The binder covered a patch of helices, strands and loops on a DUF6318 family protein from Actinomyces bovis, a surface that mixed aromatic and aliphatic side chains with polar amides. All structures and outcomes here were computed, and none was tested by experiment.

Target sequence: MDDNTPQGAAKSAQYFLKLYTYAFATGDTSQLAAMSDDECVFCNSVIGNVKQVHDPGGWADHWDFEIESTRYGKPENGEDYLIIEFTLTNPGTLLYQADGTSKQTDAEANQTLRISLAYASGRWTVRGGGNVK

Starting nanobody, numbered sequentially along the chain: QVQLVETGGGLVQAGGSLRLSCAASGSTFNINNVGWFRQAPGKEREFVATITWFPGITYYADSVKGRFTISRDNGKNMVYLQMHSLKPEDTAIYYCAAARGPARGSAEEYDYWGQGTQVTVSS

Predicted starting complex, target first:
Amino acid sequence: MDDNTPQGAAKSAQYFLKLYTYAFATGDTSQLAAMSDDECVFCNSVIGNVKQVHDPGGWADHWDFEIESTRYGKPENGEDYLIIEFTLTNPGTLLYQADGTSKQTDAEANQTLRISLAYASGRWTVRGGGNVK
Amino acid sequence: QVQLVETGGGLVQAGGSLRLSCAASGSTFNINNVGWFRQAPGKEREFVATITWFPGITYYADSVKGRFTISRDNGKNMVYLQMHSLKPEDTAIYYCAAARGPARGSAEEYDYWGQGTQVTVSS
Repeated sequence: MDDNTPQGAAKSAQYFLKLYTYAFATGDTSQLAAMSDDECVFCNSVIGNVKQVHDPGGWADHWDFEIESTRYGKPENGEDYLIIEFTLTNPGTLLYQADGTSKQTDAEANQTLRISLAYASGRWTVRGGGNVK
Repeated sequence: QVQLVETGGGLVQAGGSLRLSCAASGSTFNINNVGWFRQAPGKEREFVATITWFPGITYYADSVKGRFTISRDNGKNMVYLQMHSLKPEDTAIYYCAAARGPARGSAEEYDYWGQGTQVTVSS
């Protein structure tokens, strides 16, 4: 995943998704943050939502995004980053509150997730994300 | 440059159901939370429900818990509010709102707003 290639960027983006779900399950956002640019609005929003769940004592069951396809591209504006676009299914998870009650989140099939990454100092850093072009 | 358009409002009898839709367009990259607010005549805008991006965490105002369900289809950039067991007190203009950061029940947390759709619940 540390290769300065589209394949390396795609593996890095997959790893970011693993850290994403890990953070919701555990409350530990440190590895997600370390892979994220400080100015990544999407990354900071994910971290903030994890804290909103975990600070009062909640958590999510472990889950994995189910990646169906991957595409990559460069921005037209000449900026030095790569876009990885996944088509994926989010199978949903159980969200627990501090009192032990839980709620199942909806499964979401055929979703598109875009992740922008920049290569520097031998690694890919996430700069942004979202589900629209 | 995000545009939000609400649809699905209308007149319904008490006890009835409606489904509101919010279509998002434009530069929706980095949108995280999408929610619904409502404003009745002479009242302040109040929070109804919000949903986060994956894993789709939902929060509801106490007044609507068990009656309203927020959901989304990220592939279509759509957010829905399914309303059941409607009461005359639910009569309001319903607004869709979107946030780039974490957001829950404070309108100040939302960066983009739709123009609203009227819901009227008759006795």

At the start, the binder's CDR2 loop lay against target Tyr20, Phe24 and Phe65. CDR1 met the strand around target Gly129, and CDR3 rested on the helix bearing target Val41 and Ser45.

With Asn30Leu/Thr58Tyr/Arg100Trp, computed binding went down sharply, and no reliable pose emerged. Binder Asn30 had hydrogen-bonded to the backbone of target Gly129, Thr58 had bonded to target Lys103, and Arg100 had leaned on target Val41. Lost polar bonds or added bulk could have been responsible, but the mutations were not tested separately.

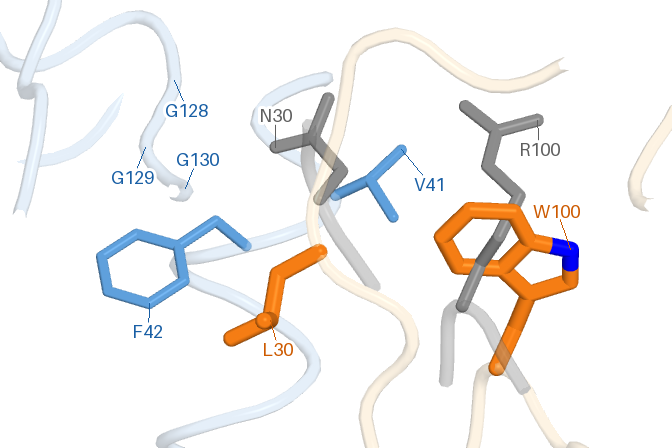
Asn30Leu and Arg100Trp are shown near target Val41, Phe42 and Gly129, with old side chains gray, new ones orange and target residues blue. Only one of the repeated predictions is pictured each time, with dashes for its possible hydrogen bonds; a bond that most other predictions lack is treated as absent in the text.

Thr52Pro, in CDR2, scored far below the starting design. The threonine had packed against target Asn49, whereas the variant could not be placed with confidence. Proline lacks a backbone NH and restricts the chain, so it may have distorted the loop.

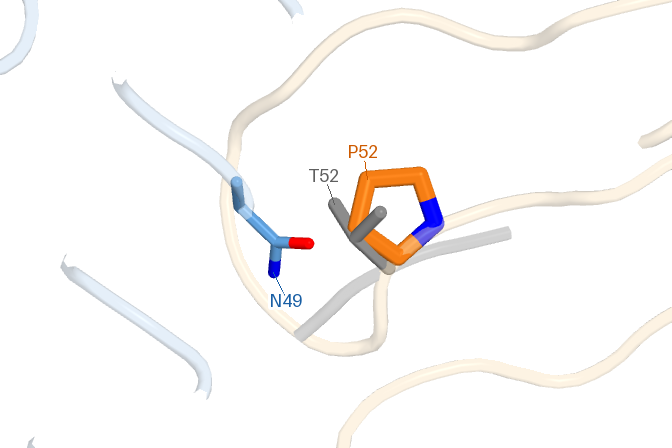
Thr52Pro is shown beside target Asn49.

Predicted affinity fell steeply with Trp53Val/Phe54Leu/Ile57Thr, which left no credible pose. Binder Trp53 had covered target Phe42 and Leu113, Phe54 had nestled among target Tyr20, Phe65 and Leu88, and Ile57 had met target Phe24 and Leu95. Shrinking them together probably removed too much nonpolar surface, though no single mutation could be blamed.

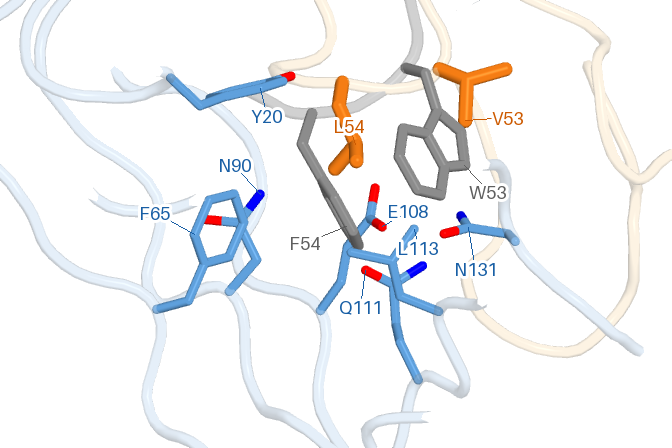
Phe54Leu and Trp53Val are shown among target Tyr20, Phe65, Gln111 and Leu113.

The modelled interface deteriorated severely with Tyr59Leu/Gly101Leu/Arg104Leu, and the binder's position became uncertain. The original residues had only grazed the target, Tyr59 at Gln52 and Val53, Gly101 at Ser45, and Arg104 at Gln52. Such light contacts did not explain the loss.

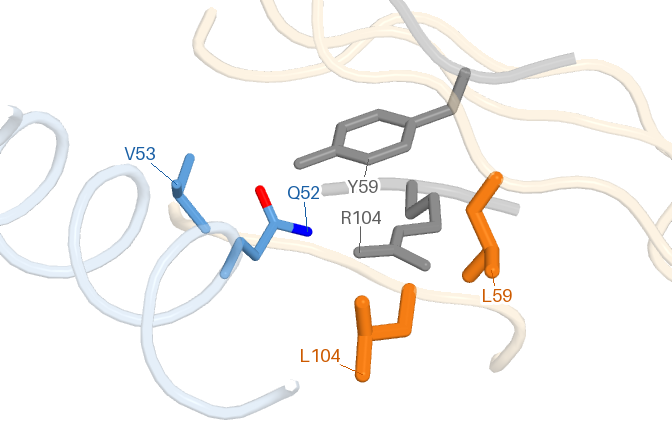
Arg104Leu and Tyr59Leu are shown near target Gln52 and Val53.

Tyr59Leu alone scored about level with the starting design and was not kept. Leucine still brushed target Gln52, while binder Ile57 traded target Leu95 for Asn49. The preceding failure therefore seemed to require one or both of the CDR3 mutations.

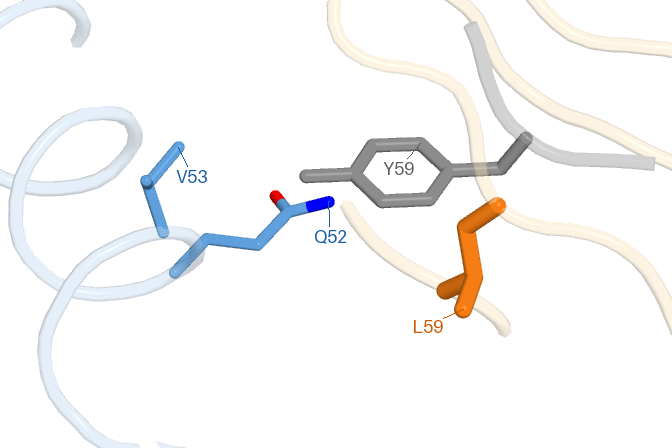
Tyr59Leu is shown beside target Gln52 and Val53.

Thr28Ile/Phe29Ser/Asn30Asp, in CDR1, was inferior by the score, and the pose shifted. Position 28 stayed peripheral. Binder Phe29 had lain across target Arg114 and Gly128 to Gly130, but serine only skimmed that strand. Asp30 kept its contact with target Val41 and lost the hydrogen bonds to Gly129. A looser hold on the strand was a plausible cause.

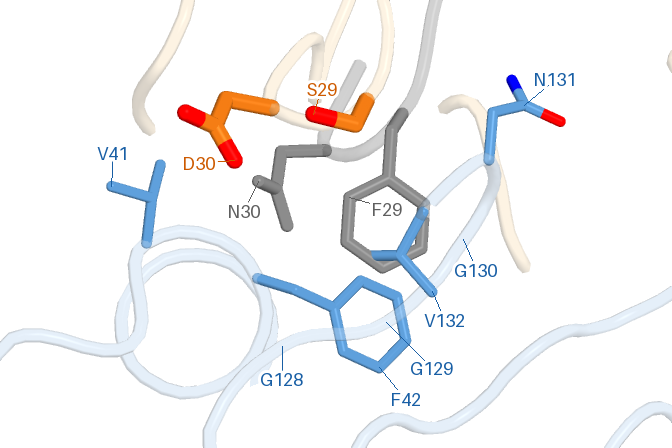
Phe29Ser and Asn30Asp are shown near target Val41 and the stretch from Gly128 to Val132.

Gly101Trp sent computed binding far down, with no dependable pose. The binder's glycine had made only glancing contact with target Ser45. The large indole may have been hard to accommodate beside that helix in this design.

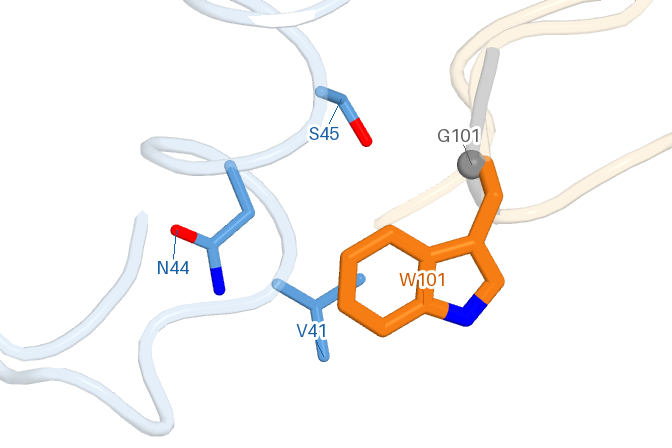
Gly101Trp is shown beside target Val41, Asn44 and Ser45.

Thr52Glu was also greatly inferior by the score and gave no trustworthy complex. A long, charged side chain had replaced the compact one that fitted against target Asn49. Together with the proline result, this suggested a site with little tolerance for altered shape or chemistry.

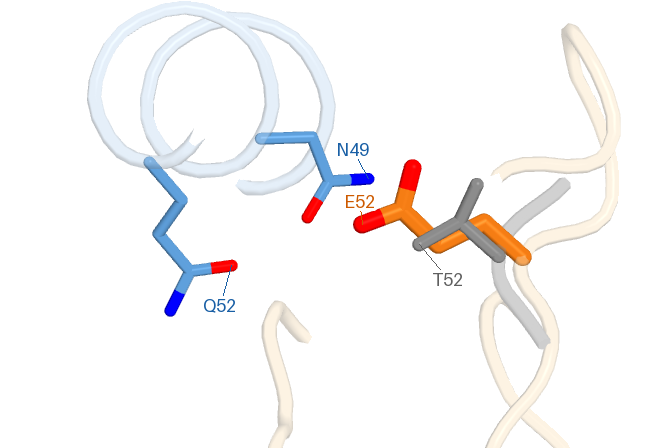
Thr52Glu is shown near target Asn49 and Gln52.

Predicted affinity rose with Phe54Asn, which became the best design so far. Asparagine gave up the ring's packing on target Leu88 but retained the backbone hydrogen bond to target Tyr20 and the contact with Phe65. It also hydrogen-bonded to target Asn90 and Gln111, as did binder Trp53 to Gln111. The pocket's polar rim apparently offered partners that phenylalanine could not use.

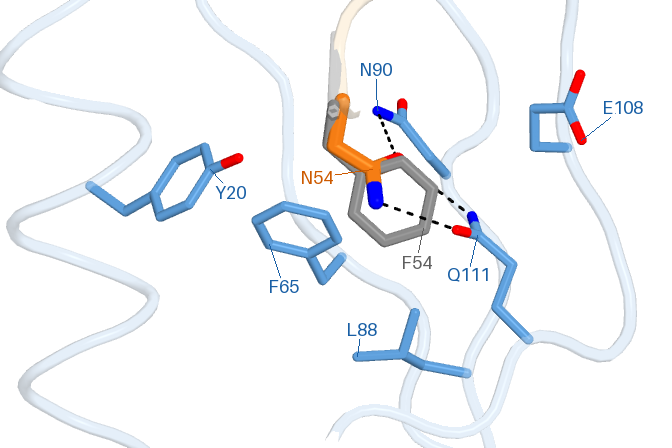
Phe54Asn is shown among target Tyr20, Phe65, Asn90 and Gln111.

Gly26Ala/Pro55Leu/Pro102Leu scored far below the new best design so far and had no settled pose. Binder Gly26 had made no consistent contact, Pro55 had fitted against target Phe24, Trp63 and Thr105, and Pro102 had rested on target Ser45. Glycine and proline both govern backbone shape, so the loops may have changed along with the packing.

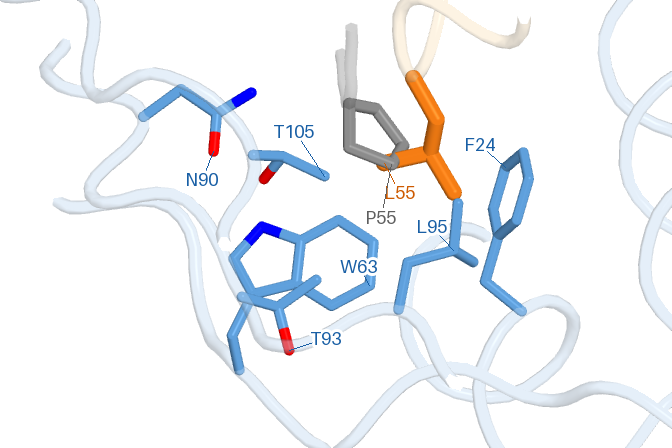
Pro55Leu is shown near target Phe24, Trp63 and Thr105.

Gly101Tyr left computed binding essentially unchanged and was set aside. Tyrosine packed on target Val41, which glycine had scarcely reached, while binder Trp53 lost its packing on target Gln111. Position 101 could thus accept a ring, although tryptophan had been tried in a different background.

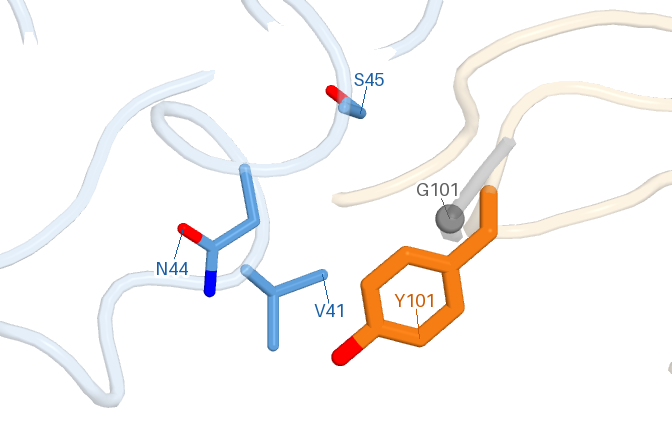
Gly101Tyr is shown beside target Val41, Asn44 and Ser45.

The modelled interface improved with Asn54Leu, and this variant became the best design so far. Leucine exchanged the side-chain hydrogen bonds to target Asn90 and Gln111 for packing against them. Its backbone kept the bond to target Tyr20 and added one to Glu108, and binder Asn77 gained a bond to target Asn131. The pocket evidently accepted a nonpolar residue of similar size, which also suggested that leucine alone had not caused the earlier CDR2 failure.

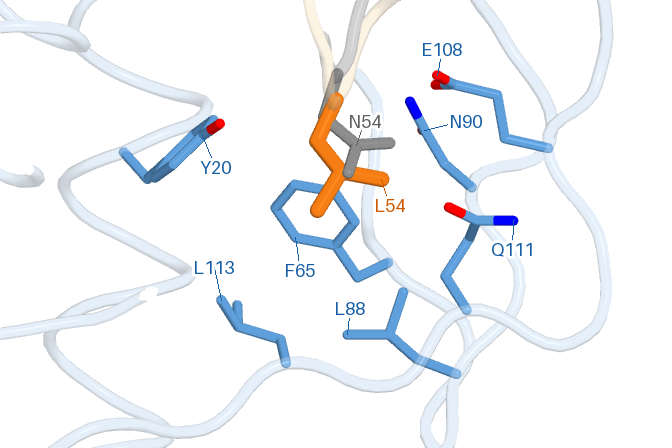
Asn54Leu is shown among target Tyr20, Phe65, Asn90, Glu108 and Gln111.

Computed binding went up again with Ser27Arg/Asn30Phe/Gly101Tyr, and all three mutations were carried forward. Binder Arg27 just reached target Val132 and Lys133, where serine had made no lasting contact, and Tyr101 packed on target Val41. Phe30 lay against target Phe42, Ser45 and Asn131, in place of asparagine's contact with Val41. Binder Phe29 gave up its packing on target Arg114, Gly129 and Gly130, while Ile31 gained a backbone bond to Asn131. Tyr101 had been neutral earlier, which pointed toward the CDR1 pair without separating their effects.

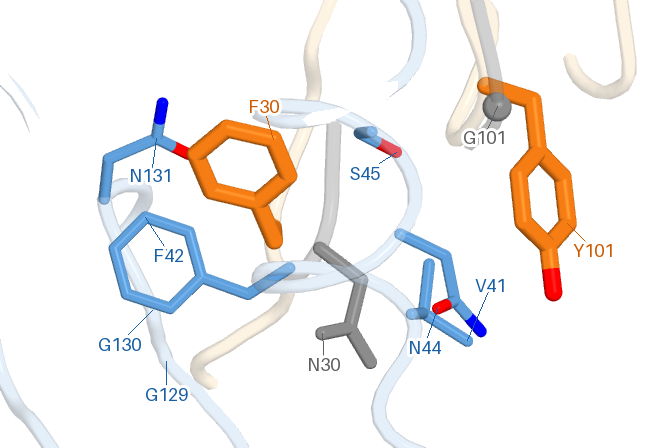
Asn30Phe and Gly101Tyr are shown near target Val41, Phe42, Ser45 and Asn131.

With Phe29Gln, predicted affinity fell drastically and no pose could be trusted. Binder Phe29 had by then been holding target Asn131 through a bond between backbones, which glutamine could also form in principle. That contact did not explain the result, and the ring may instead have supported the shape of CDR1.

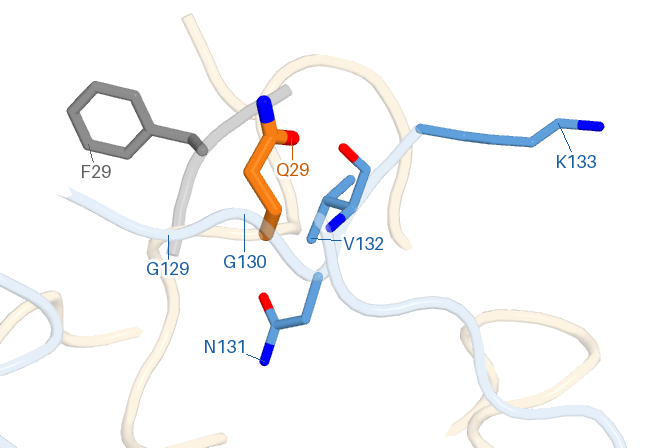
Phe29Gln, laid onto the earlier design's pose, is shown beside target Gly129 to Lys133.

Ile57Val/Tyr59Phe/Arg104Lys scored about the same as the best design so far and was not adopted. Binder position 57 moved from target Val53 to Leu95, position 59 lost its faint contact with target Gln52, and Lys104 packed against Gln52. Each mutation largely preserved the character of the side chain, which probably explained the tolerance.

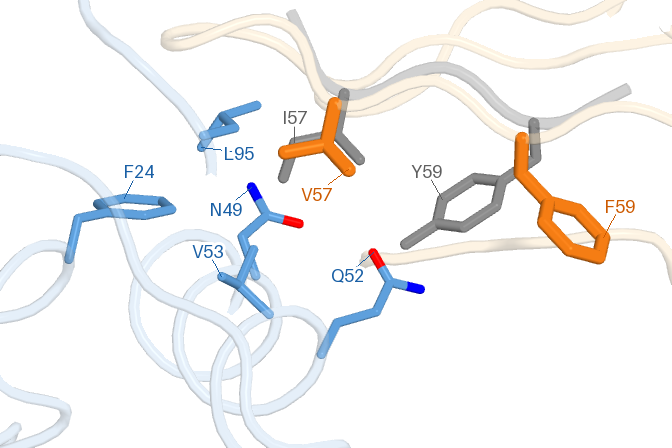
Ile57Val and Tyr59Phe are shown near target Gln52, Val53 and Leu95.

Arg104Lys by itself made no appreciable difference to the score and was likewise dropped. Lysine retained the positive charge and met target Gln52 more fully than arginine had, but this contact seemed to add little.

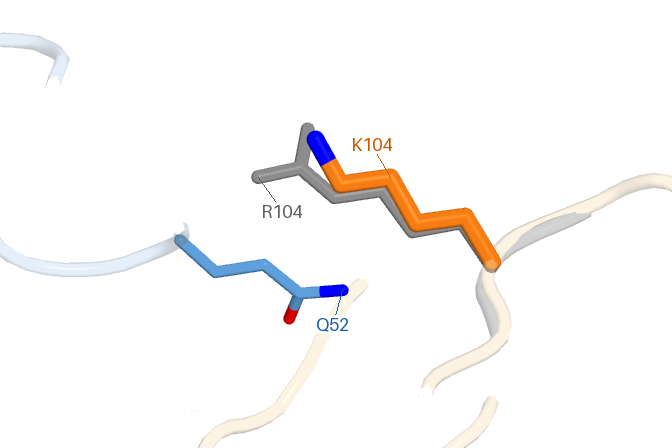
Arg104Lys is shown beside target Gln52.

Leu54Asn was superior by the score and became the best design so far. Asparagine restored the hydrogen bonds to target Asn90 and Gln111 while still packing on Phe65 and Asn90, and binder Pro55 gained contact with target Thr105. The opposite exchange had helped before the CDR1 and CDR3 mutations, so the preference between these similarly sized residues appeared to depend on the rest of the binder.

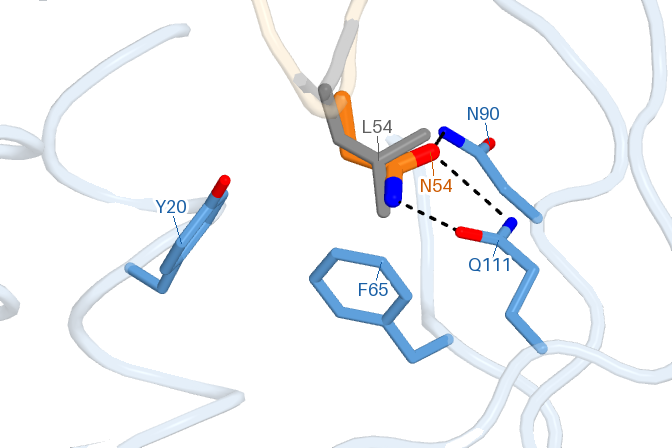
Leu54Asn is shown among target Tyr20, Phe65, Asn90 and Gln111.

Computed binding held steady with Arg27Gln, and arginine was retained. In the best design so far, binder Arg27 had formed a salt bridge with target Glu76 and packed on Lys133, whereas glutamine only brushed target Val132. The salt bridge therefore seemed dispensable, as charge pairs exposed to water often are.

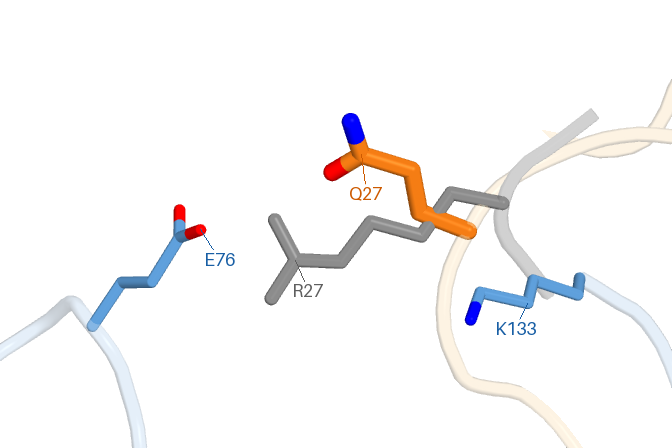
Arg27Gln is shown near target Glu76 and Lys133.

The best design overall carried Ser27Arg/Asn30Phe/Phe54Asn/Gly101Tyr. It scored far above the starting nanobody, and its interface was predicted with confidence.

Final sequence: QVQLVETGGGLVQAGGSLRLSCAASGRTFFINNVGWFRQAPGKEREFVATITWNPGITYYADSVKGRFTISRDNGKNMVYLQMHSLKPEDTAIYYCAAARYPARGSAEEYDYWGQGTQVTVSS

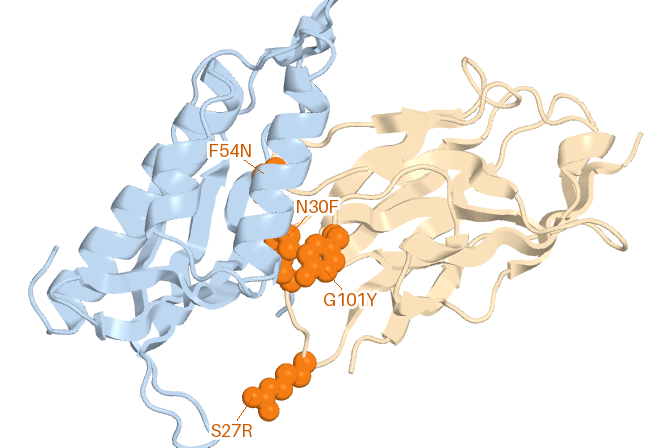
The whole final complex is shown with the target pale blue, the binder pale orange and the side chains that differ from the start as orange spheres.

For this target, the predictions favored an interface centered on CDR2. Binder position 54 did best with a medium-sized side chain and a backbone bond to target Tyr20. In the final setting this was asparagine, paired with target Asn90 and Gln111. Around it, the favored designs kept compact Thr52 against target Asn49, aromatic Trp53 against Leu113, and Pro55 against Phe24 and Trp63, although the last two were never mutated alone.

In CDR1, the predictions favored keeping Phe29, and the best design set Phe30 against target Phe42, with backbone bonds from the loop to target Gly129 and Asn131. In CDR3, Tyr101 and Pro102 covered the helix at target Val41 and Ser45. Binder positions 27, 57, 59 and 104 tolerated modest changes without predicted gain. The mutations to avoid were proline or glutamate at 52, glutamine at 29 and tryptophan at 101, along with shrinking the nonpolar CDR2 residues together or replacing several loop-shaping residues at once.